# Minibinder variants against a DUF2461 domain-containing protein

The target is a DUF2461 domain-containing protein from Actinomycetes.

Target sequence: MSRRFSGWPVTAFDVLLELDGDPPAAVREDCREDREQLVRAPMIALLQDLADADDDYDDFTVEGYVSPYYGRWQHQYATIRIARYVAIDLAFDLDGLRLSARWWPADADQRDRYRAAVDDNRSGSELADIVVTLQRRGCRISGDLMKRTPRDYCADHPRGELLRRRSLICELPLGCEEWLHTPEVVERVLAAAAELEPLTSWLATHVALHQPARSGRRLNP

Starting binder sequence: GKVSPGAAYKLIRYLRRRGYHEAAERIKSHAKEYGGNERLRKVVREIAESVDDEEVKAALYAFLAS

This is the structural model for those sequences.
């Protein structure tokens, strides 16, 4: 009912427009306060509302203005940690809002468990069905991919493409629509997260074994 | 229909990247107006009718059709 997130202001786009491309350092510094207030603070409020709506979303980080890992000044990222190396990422920029289910960076133990789960006819068929369903809903599947099937598995394995994955990312664009400026974002993101949940749940169950991600909510400086 | 602010700002970005800075500023001045979708569309149409670049012209008419 009551929400912290009221929508990104339309003026958030003014800031992102000034930061588009490769802006000079002076422009980046001049935009710093406005970027924090108009772009990042609403993302923080959004993540807080998501956490209030679902305890599964309690463990999140909202990226700071300059992130060495995820990009440039014109993109605002956030991460909801689901399990070790399994997360839901949010990104907001001039192209709108998108969510991704992410299994990355993945360690060797996780990759071994992933391969075993993909090889198993029940869990492997379940993952294949989840991926097909997400692709039909507009998700783009990406991540690190081996050139060949792993050594212990047949080259003509029925789920060979999935078996070759060293990481897995499913990105669902939500668009750049009028509702971004309203509290409706919260409900739309919850719905999108629910669409991704079969994948994050499969990964948490079979790959991460429900091991916790790292600690608590973080607000990068 | 109704133009989202996001659609208007993507058009502004596109025009800036193509070197149409004055056109981009004209559109930007109307992007935040209450009830301004009709004024915004009029400005976009004026620009589309004056632009010689067929690719840019097509993009402006595609925006108007959305």
């Amino acid at each position: 009912m009551s929400r912290r997130f009221s929508g990104w202001p339309v003026t958030a786009f003014d800031v992102l427009l000034e930061l588009d491309g490769d802006p000079p350092a002076a422009v980046r510094e001049d935009c710093r306060e406005d970027r924090e207030q108009l772009v990042r603070a609403p993302m923080i409020a959004l993540l807080q509302d998501l956490a209030d709506a679902d305890d599964d979303y309690d463990d999140f980080t909202v990226e700071g203005y300059v992130s060495p890992y995820y990009g440039r000044w014109q993109h605002q990222y956030a991460t909801i940690r689901i399990a070790r190396y399994v997360a839901i990422d949010l990104a907001f920029d001039l192209d709108g809002l998108r969510l991704s289910a992410r299994w990355w960076p993945a360690d060797a133990d996780q990759r071994d468990r992933y391969r075993a789960a993909v090889d198993d006819n029940r869990s492997g068929s379940e993952l294949a069905d989840i991926v097909v369903t997400l692709q039909r809903r507009g998700c783009r599947i990406s991540g690190d991919l081996m050139k060949r099937t792993p050594r212990d598995y047949c080259a003509d394995h029925p789920r060979g493409e999935l078996l070759r994955r060293r990481s897995l990312i499913c990105e669902l664009p939500l668009g750049c629509e009028e509702w971004l400026h309203t509290p409706e974002v919260v409900e739309r993101v919850l719905a999108a997260a629910a669409e991704l949940e079969p994948l994050t749940s499969w990964l948490a169950t079979h790959v991460a074994l429900h091991q916790p991600a790292r600690s608590g909510r973080r607000l990068n400086p | 229909g109704k133009v989202s602010p996001g659609a208007a700002y993507k058009l502004i970005r596109y025009l800036r990247r193509r070197g149409y800075h004055e056109a981009a500023e004209r559109i930007k001045s109307h992007a935040k107006e209450y009830g301004g979708n009709e004024r915004l569309r009029k400005v976009v149409r004026e620009i589309a009718e004056s632009v010689d670049d067929e690719e840019v012209k097509a993009a402006l008419y595609a925006f108007l059709a959305s």

Every complex described here is a computed model, and every binding outcome is a prediction drawn from such models rather than a measurement.

## The acidic stretch from target Asp14 to Asp20

The first variant changes Lys28 to Arg in the binder's second helix, and computed binding goes up. The lysine rests against target Leu17. Arginine keeps that contact and adds salt bridges to target Asp14 and Glu18, though this comparison alone cannot show that they cause the gain. This variant becomes the working design.

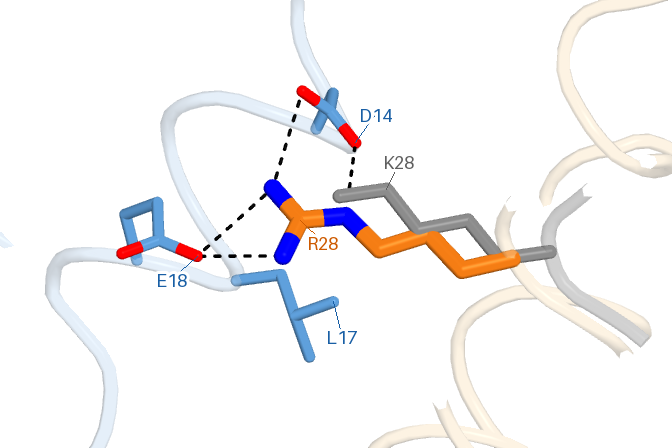
Binder Lys28 to Arg, with the old side chain in gray, the new one in orange, and target Asp14, Leu17 and Glu18 in blue. Throughout, dashed lines are the polar contacts of just the one model drawn; the text goes by what most predictions agree on, which may be fewer bonds.

Arg17 to Met, in the binder's first helix, underperforms in silico. Arginine pairs with target Asp20, whereas the neutral methionine finds no lasting partner. Binder Arg13 picks up a salt bridge to Asp20, apparently without making good the loss, so Arg17 stays.

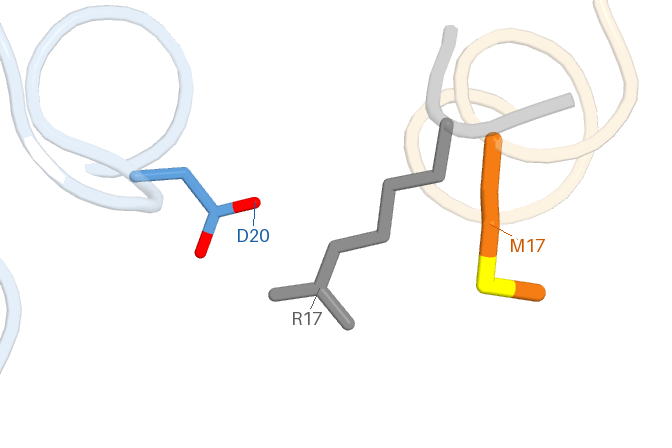
Binder Arg17 to Met, beside target Asp20.

## The binder's N-terminal loop and first helix

Changing Lys2 to Glu leaves computed binding about level. A salt bridge to target Glu178 gives way to two neighboring negative charges, so this loop pairing seems to count for little. The working design keeps Lys2.

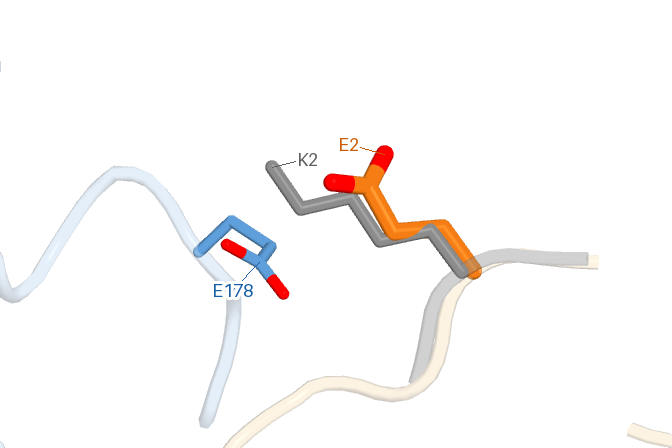
Binder Lys2 to Glu, near target Glu178.

With Gly6 to Tyr and Lys10 to Arg together in the first helix, the modelled interface deteriorates. Glycine only grazes target Phe13 and Cys176, while tyrosine lies against both and Glu177, and hydrogen-bonds to His181. Binder position 10 shifts from target Leu94 to Cys176, and binder Arg16 loses its salt bridge to target Glu18. Neither substitution can be blamed separately, and both are dropped.

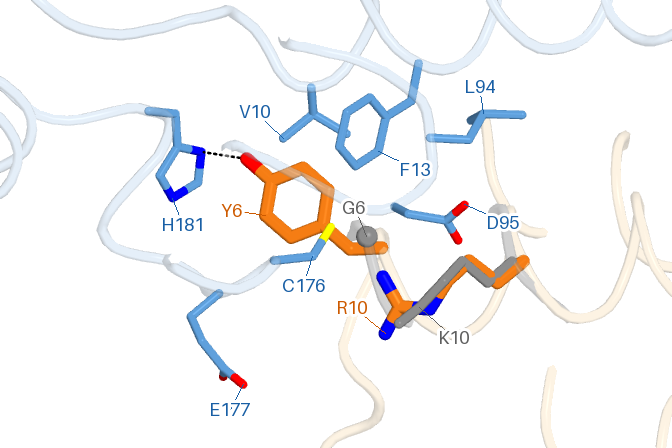
Binder Gly6 to Tyr and Lys10 to Arg, among target Phe13, Leu94, Cys176, Glu177 and His181.

Arg13 to Phe sends computed binding sharply down. From the first helix, arginine lies against target Asp20 and Leu94 and forms a salt bridge with Asp95. The variant cannot be placed reliably on the target, plausibly because an uncharged ring is a poor match for that acidic site.

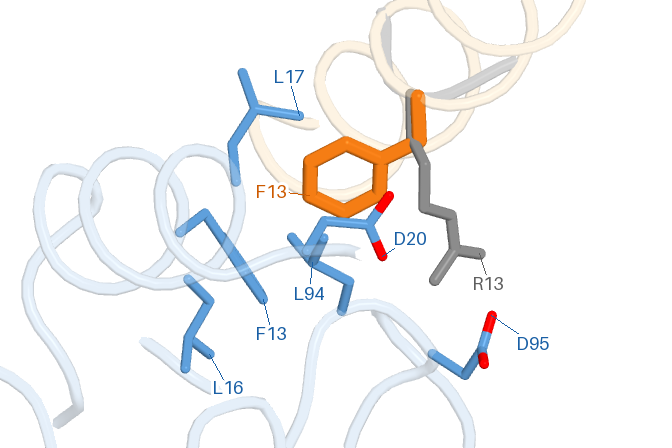
Binder Arg13 to Phe, laid onto the working design's pose near target Asp20, Leu94 and Asp95.

A variant combining Ser4 to Arg with Gly6 to Tyr underperforms badly in silico. Both original residues are small and just brush the target around Cys176. Two bulky replacements may crowd that surface, but there is no dependable bound model to confirm this or to separate their effects.

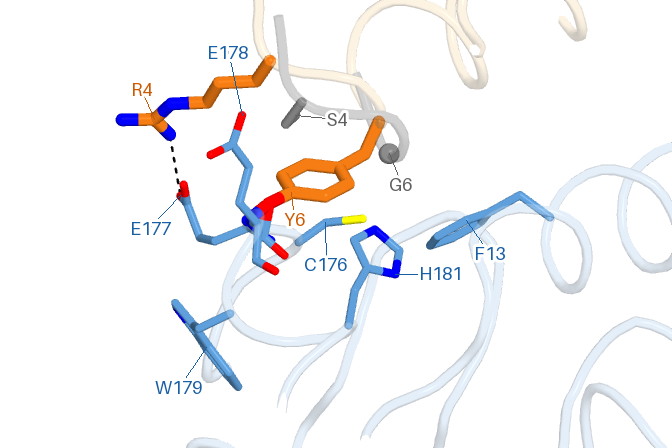
Binder Ser4 to Arg and Gly6 to Tyr, with target Phe13, Cys176, Glu178 and His181.

On changing Tyr9 to Met, the modelled interface deteriorates severely. This first-helix tyrosine covers target Phe13, Asp14 and Leu17 and hydrogen-bonds to Asp14. Methionine offers neither the flat ring nor the hydroxyl, which may be why no convincing complex emerges.

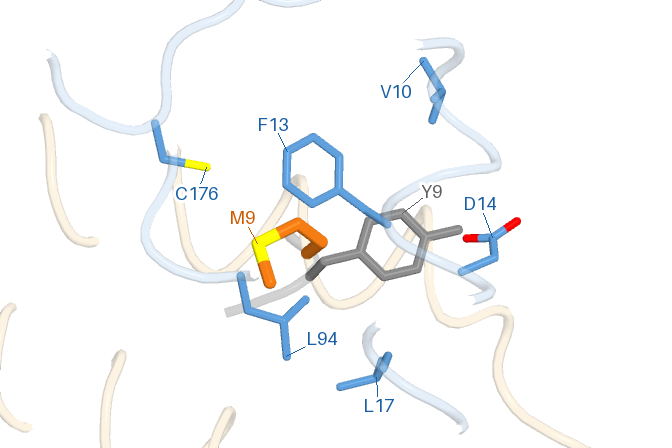
Binder Tyr9 to Met, facing target Phe13, Asp14 and Leu17.

## The second helix and the N-terminal contacts

Arg18 to Asn with Arg28 to Trp performs much like the working design in silico. Binder position 18, in the first helix, has no persistent target contact either way. Trp28 trades the salt bridges for a hydrogen bond to target Asp14 and spreads over Asp14, Leu17 and Glu18. Elsewhere, binder Tyr34 meets target Val10, and binder Arg16 loses its bridge to Glu18. These changes may offset one another, and the pair is not kept.

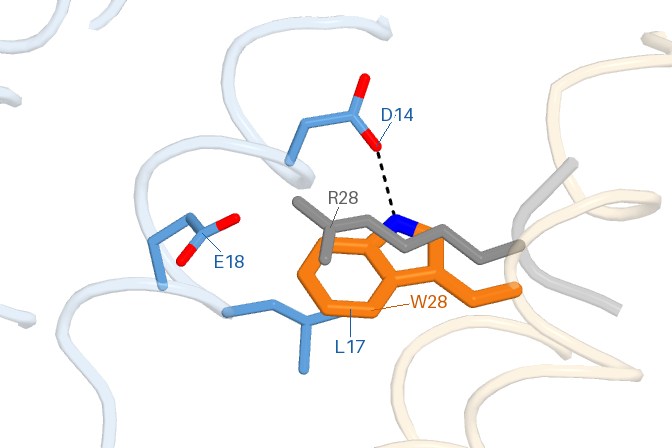
Binder Arg28 to Trp, beside target Asp14, Leu17 and Glu18.

Arg28 to Leu makes little difference to computed binding. Leucine gives up the salt bridges and only skims target Asp14 and Leu17. Binder Lys2 and Ser4 gain backbone hydrogen bonds to target Glu178 and Cys176, respectively, while binder Lys2 and Arg16 lose their salt bridges and Pro5 leaves target Val10. A charge at position 28 therefore looks dispensable, although the working design retains arginine.

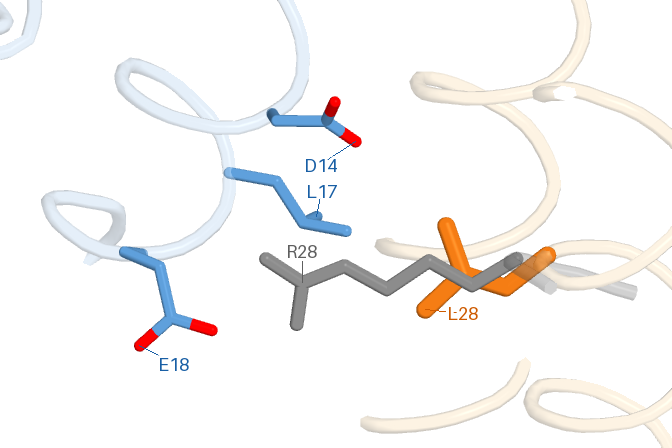
Binder Arg28 to Leu, with target Asp14, Leu17 and Glu18.

Pairing Pro5 to Val with Gly6 to Tyr drives computed binding far down. Proline sits at the start of the first helix against target Val10, Phe13 and His181, next to the lightly touching glycine. The variant has no well-defined docking position. Every variant containing Tyr6 has fared poorly, which casts suspicion on it, but each carries a second substitution.

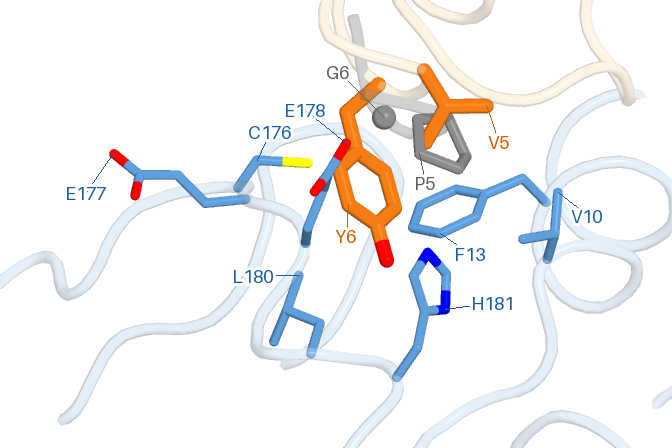
Binder Pro5 to Val and Gly6 to Tyr, near target Val10, Phe13, Cys176 and His181.

The Arg28 to Ile variant underperforms by a wide margin in silico, and its placement is uncertain. Losing the bridges to target Asp14 and Glu18 cannot be the whole explanation, since leucine loses them too. Isoleucine branches right next to the backbone, which may suit this helical site less well.

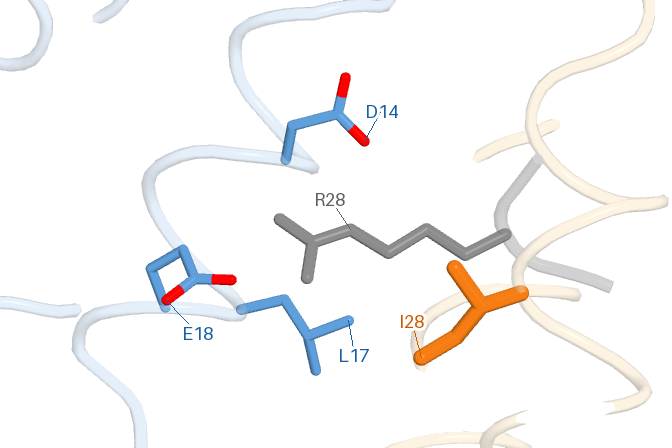
Binder Arg28 to Ile, near target Asp14, Leu17 and Glu18.

With Ser4 to Met in the N-terminal loop, the modelled interface holds steady. Serine hardly reaches target Cys176 and Glu178, while the longer methionine settles against Glu178. The added contact brings no evident benefit, and Ser4 stays.

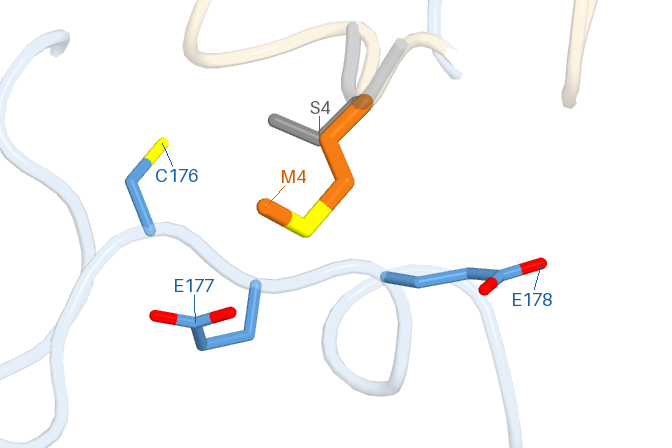
Binder Ser4 to Met, alongside target Cys176, Glu177 and Glu178.

Lys32 to Tyr, in the second helix, brings computed binding steeply down. Lysine lies against target Asp14 and forms a salt bridge with it, whereas the variant yields no trustworthy complex. The lost charge, the bulk of the ring or both could be responsible.

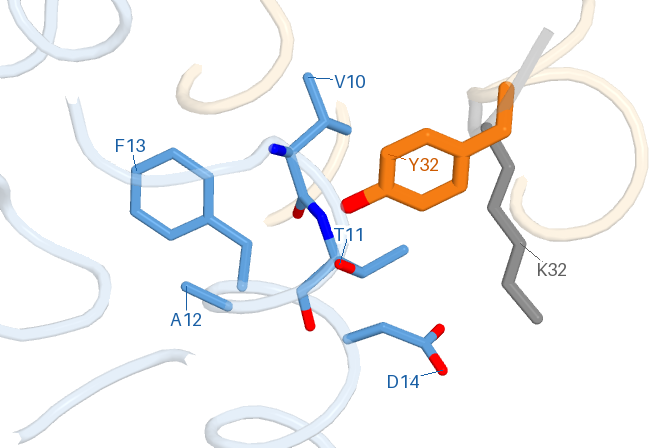
Binder Lys32 to Tyr, laid onto the working design's pose near target Val10 and Asp14.

When Gly6 to Pro accompanies Arg28 to Leu, the modelled interface deteriorates greatly, leaving no reliable contacts to inspect. Leu28 alone is tolerated, so the evidence points to Pro6, by itself or in combination. Its rigid ring may distort the first helix or intrude where glycine approaches target Phe13 and Cys176.

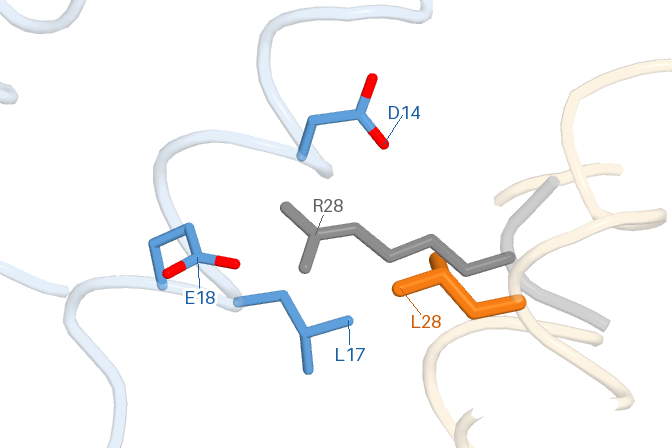
Binder Arg28 to Leu, shown with target Asp14, Leu17 and Glu18.

## Around target Leu94, Leu17 and Val10

Lys10 to Trp together with Arg13 to Ile heavily underperforms in silico. Both original side chains touch target Leu94, and Arg13 also pairs with Asp95. The hydrophobic replacements give no credible bound arrangement. That fits a need for Arg13, though the tryptophan may contribute as well.

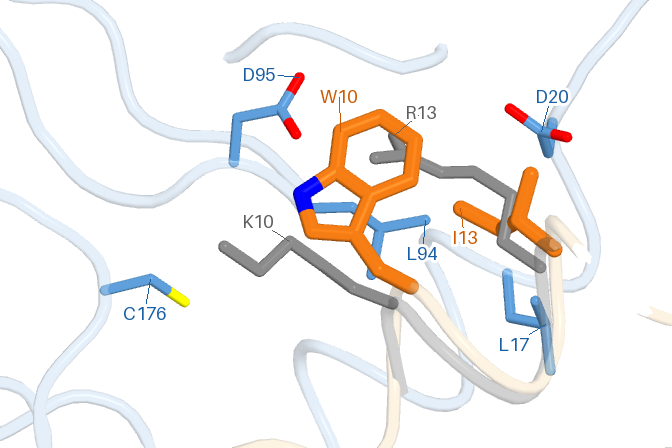
Binder Lys10 to Trp and Arg13 to Ile, laid onto the working design's pose by target Asp20, Leu94 and Asp95.

After Arg16 to Ile in the first helix, computed binding is essentially unchanged. Isoleucine still leans on target Leu17 but lacks arginine's hydrogen bond to that residue's backbone and its salt bridge to Glu18. Binder Arg28 gains a hydrogen bond to the backbone of target Asp14. Nonpolar contact may be enough at position 16, but the substitution is not carried forward.

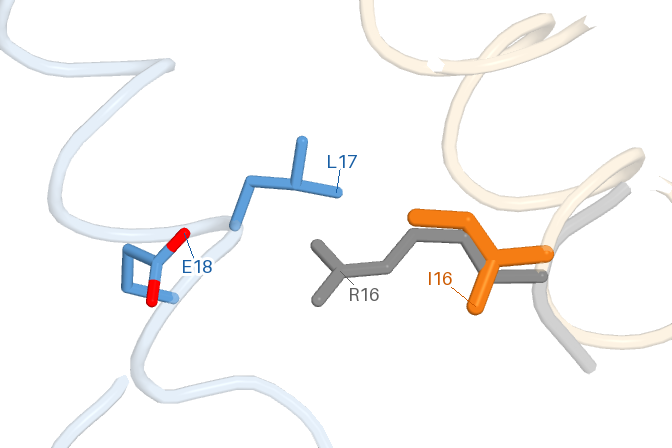
Binder Arg16 to Ile, beside target Leu17 and Glu18.

Lys10 to Ser strongly outperforms the working design in silico. Lysine presses against target Leu94, whereas serine scarcely reaches Leu94 and Asp95. Binder Lys2 and Ser4 form backbone hydrogen bonds to target Glu178 and Cys176, Ser4 nestles against Cys176, and binder Arg16 loses its bridge to Glu18. Removing lysine may let the binder seat more comfortably. However, the same loop contacts appear with Leu28 without any gain, so they do not fully explain the result. Ser10 joins Arg28 in the working design.

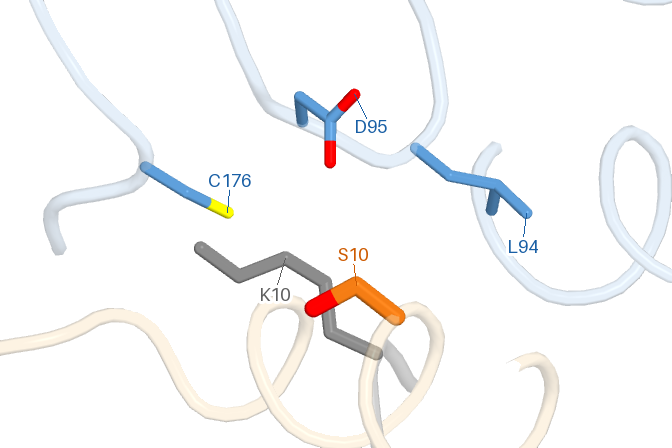
Binder Lys10 to Ser, with target Leu94, Asp95 and Cys176.

With Ser10 to Gln and, in a binder loop, Gly36 to Phe, the modelled interface improves. Glutamine reaches far enough to hydrogen-bond to the backbone of target Leu94. Phenylalanine lays its ring against target Val10, where glycine had no stable contact. Binder Arg16 gains a hydrogen bond to the backbone of target Leu17, while the N-terminal contacts that came with Ser10 disappear. Either substitution could account for the gain, and both are kept.

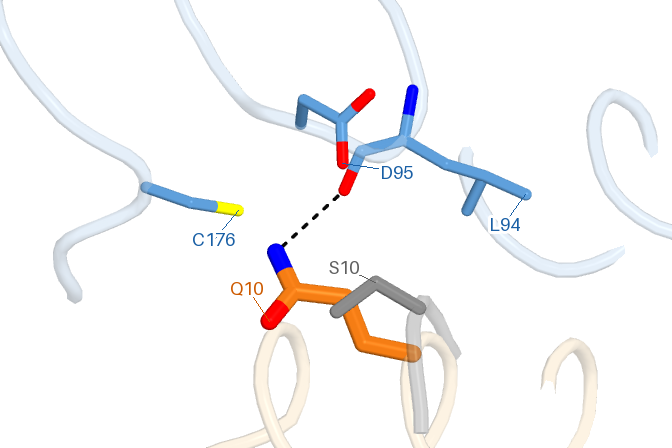
Binder Ser10 to Gln, near target Leu94, Asp95 and Cys176.

## What the target wants from a binder

The best design of the series carries Lys10 to Gln, Lys28 to Arg and Gly36 to Phe. Its computed binding is far above that of the starting design, and its interface is predicted with confidence.

Final binder sequence: GKVSPGAAYQLIRYLRRRGYHEAAERIRSHAKEYGFNERLRKVVREIAESVDDEEVKAALYAFLAS

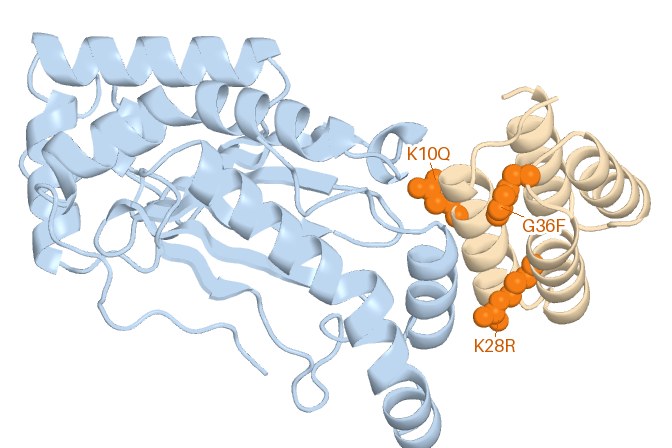
The whole final complex, with the target in pale blue, the binder in pale orange, and side chains that differ from the start as orange spheres.

The predictions favor a binder that covers the target's Val10, Phe13 and Leu17 and meets the nearby acids with positive charge. On the binder, that means an aromatic, hydrogen-bonding Tyr9, with Arg13, Arg17 and Lys32 paired with target Asp95, Asp20 and Asp14, respectively. They also favor a neutral polar residue at binder position 10: serine, or better still glutamine together with Phe36 against target Val10.

Binder position 28 does about equally well with arginine, leucine or tryptophan (the last tested alongside Asn18), less well with lysine and very poorly with isoleucine. Positions 2, 4 and 16 each tolerate the single substitution tried there.

The models argue against replacing Tyr9 with methionine, or trading the charges at binder positions 13, 17 and 32 for hydrophobic or aromatic side chains. They also favor leaving Pro5 and Gly6 alone, although that evidence comes entirely from paired substitutions.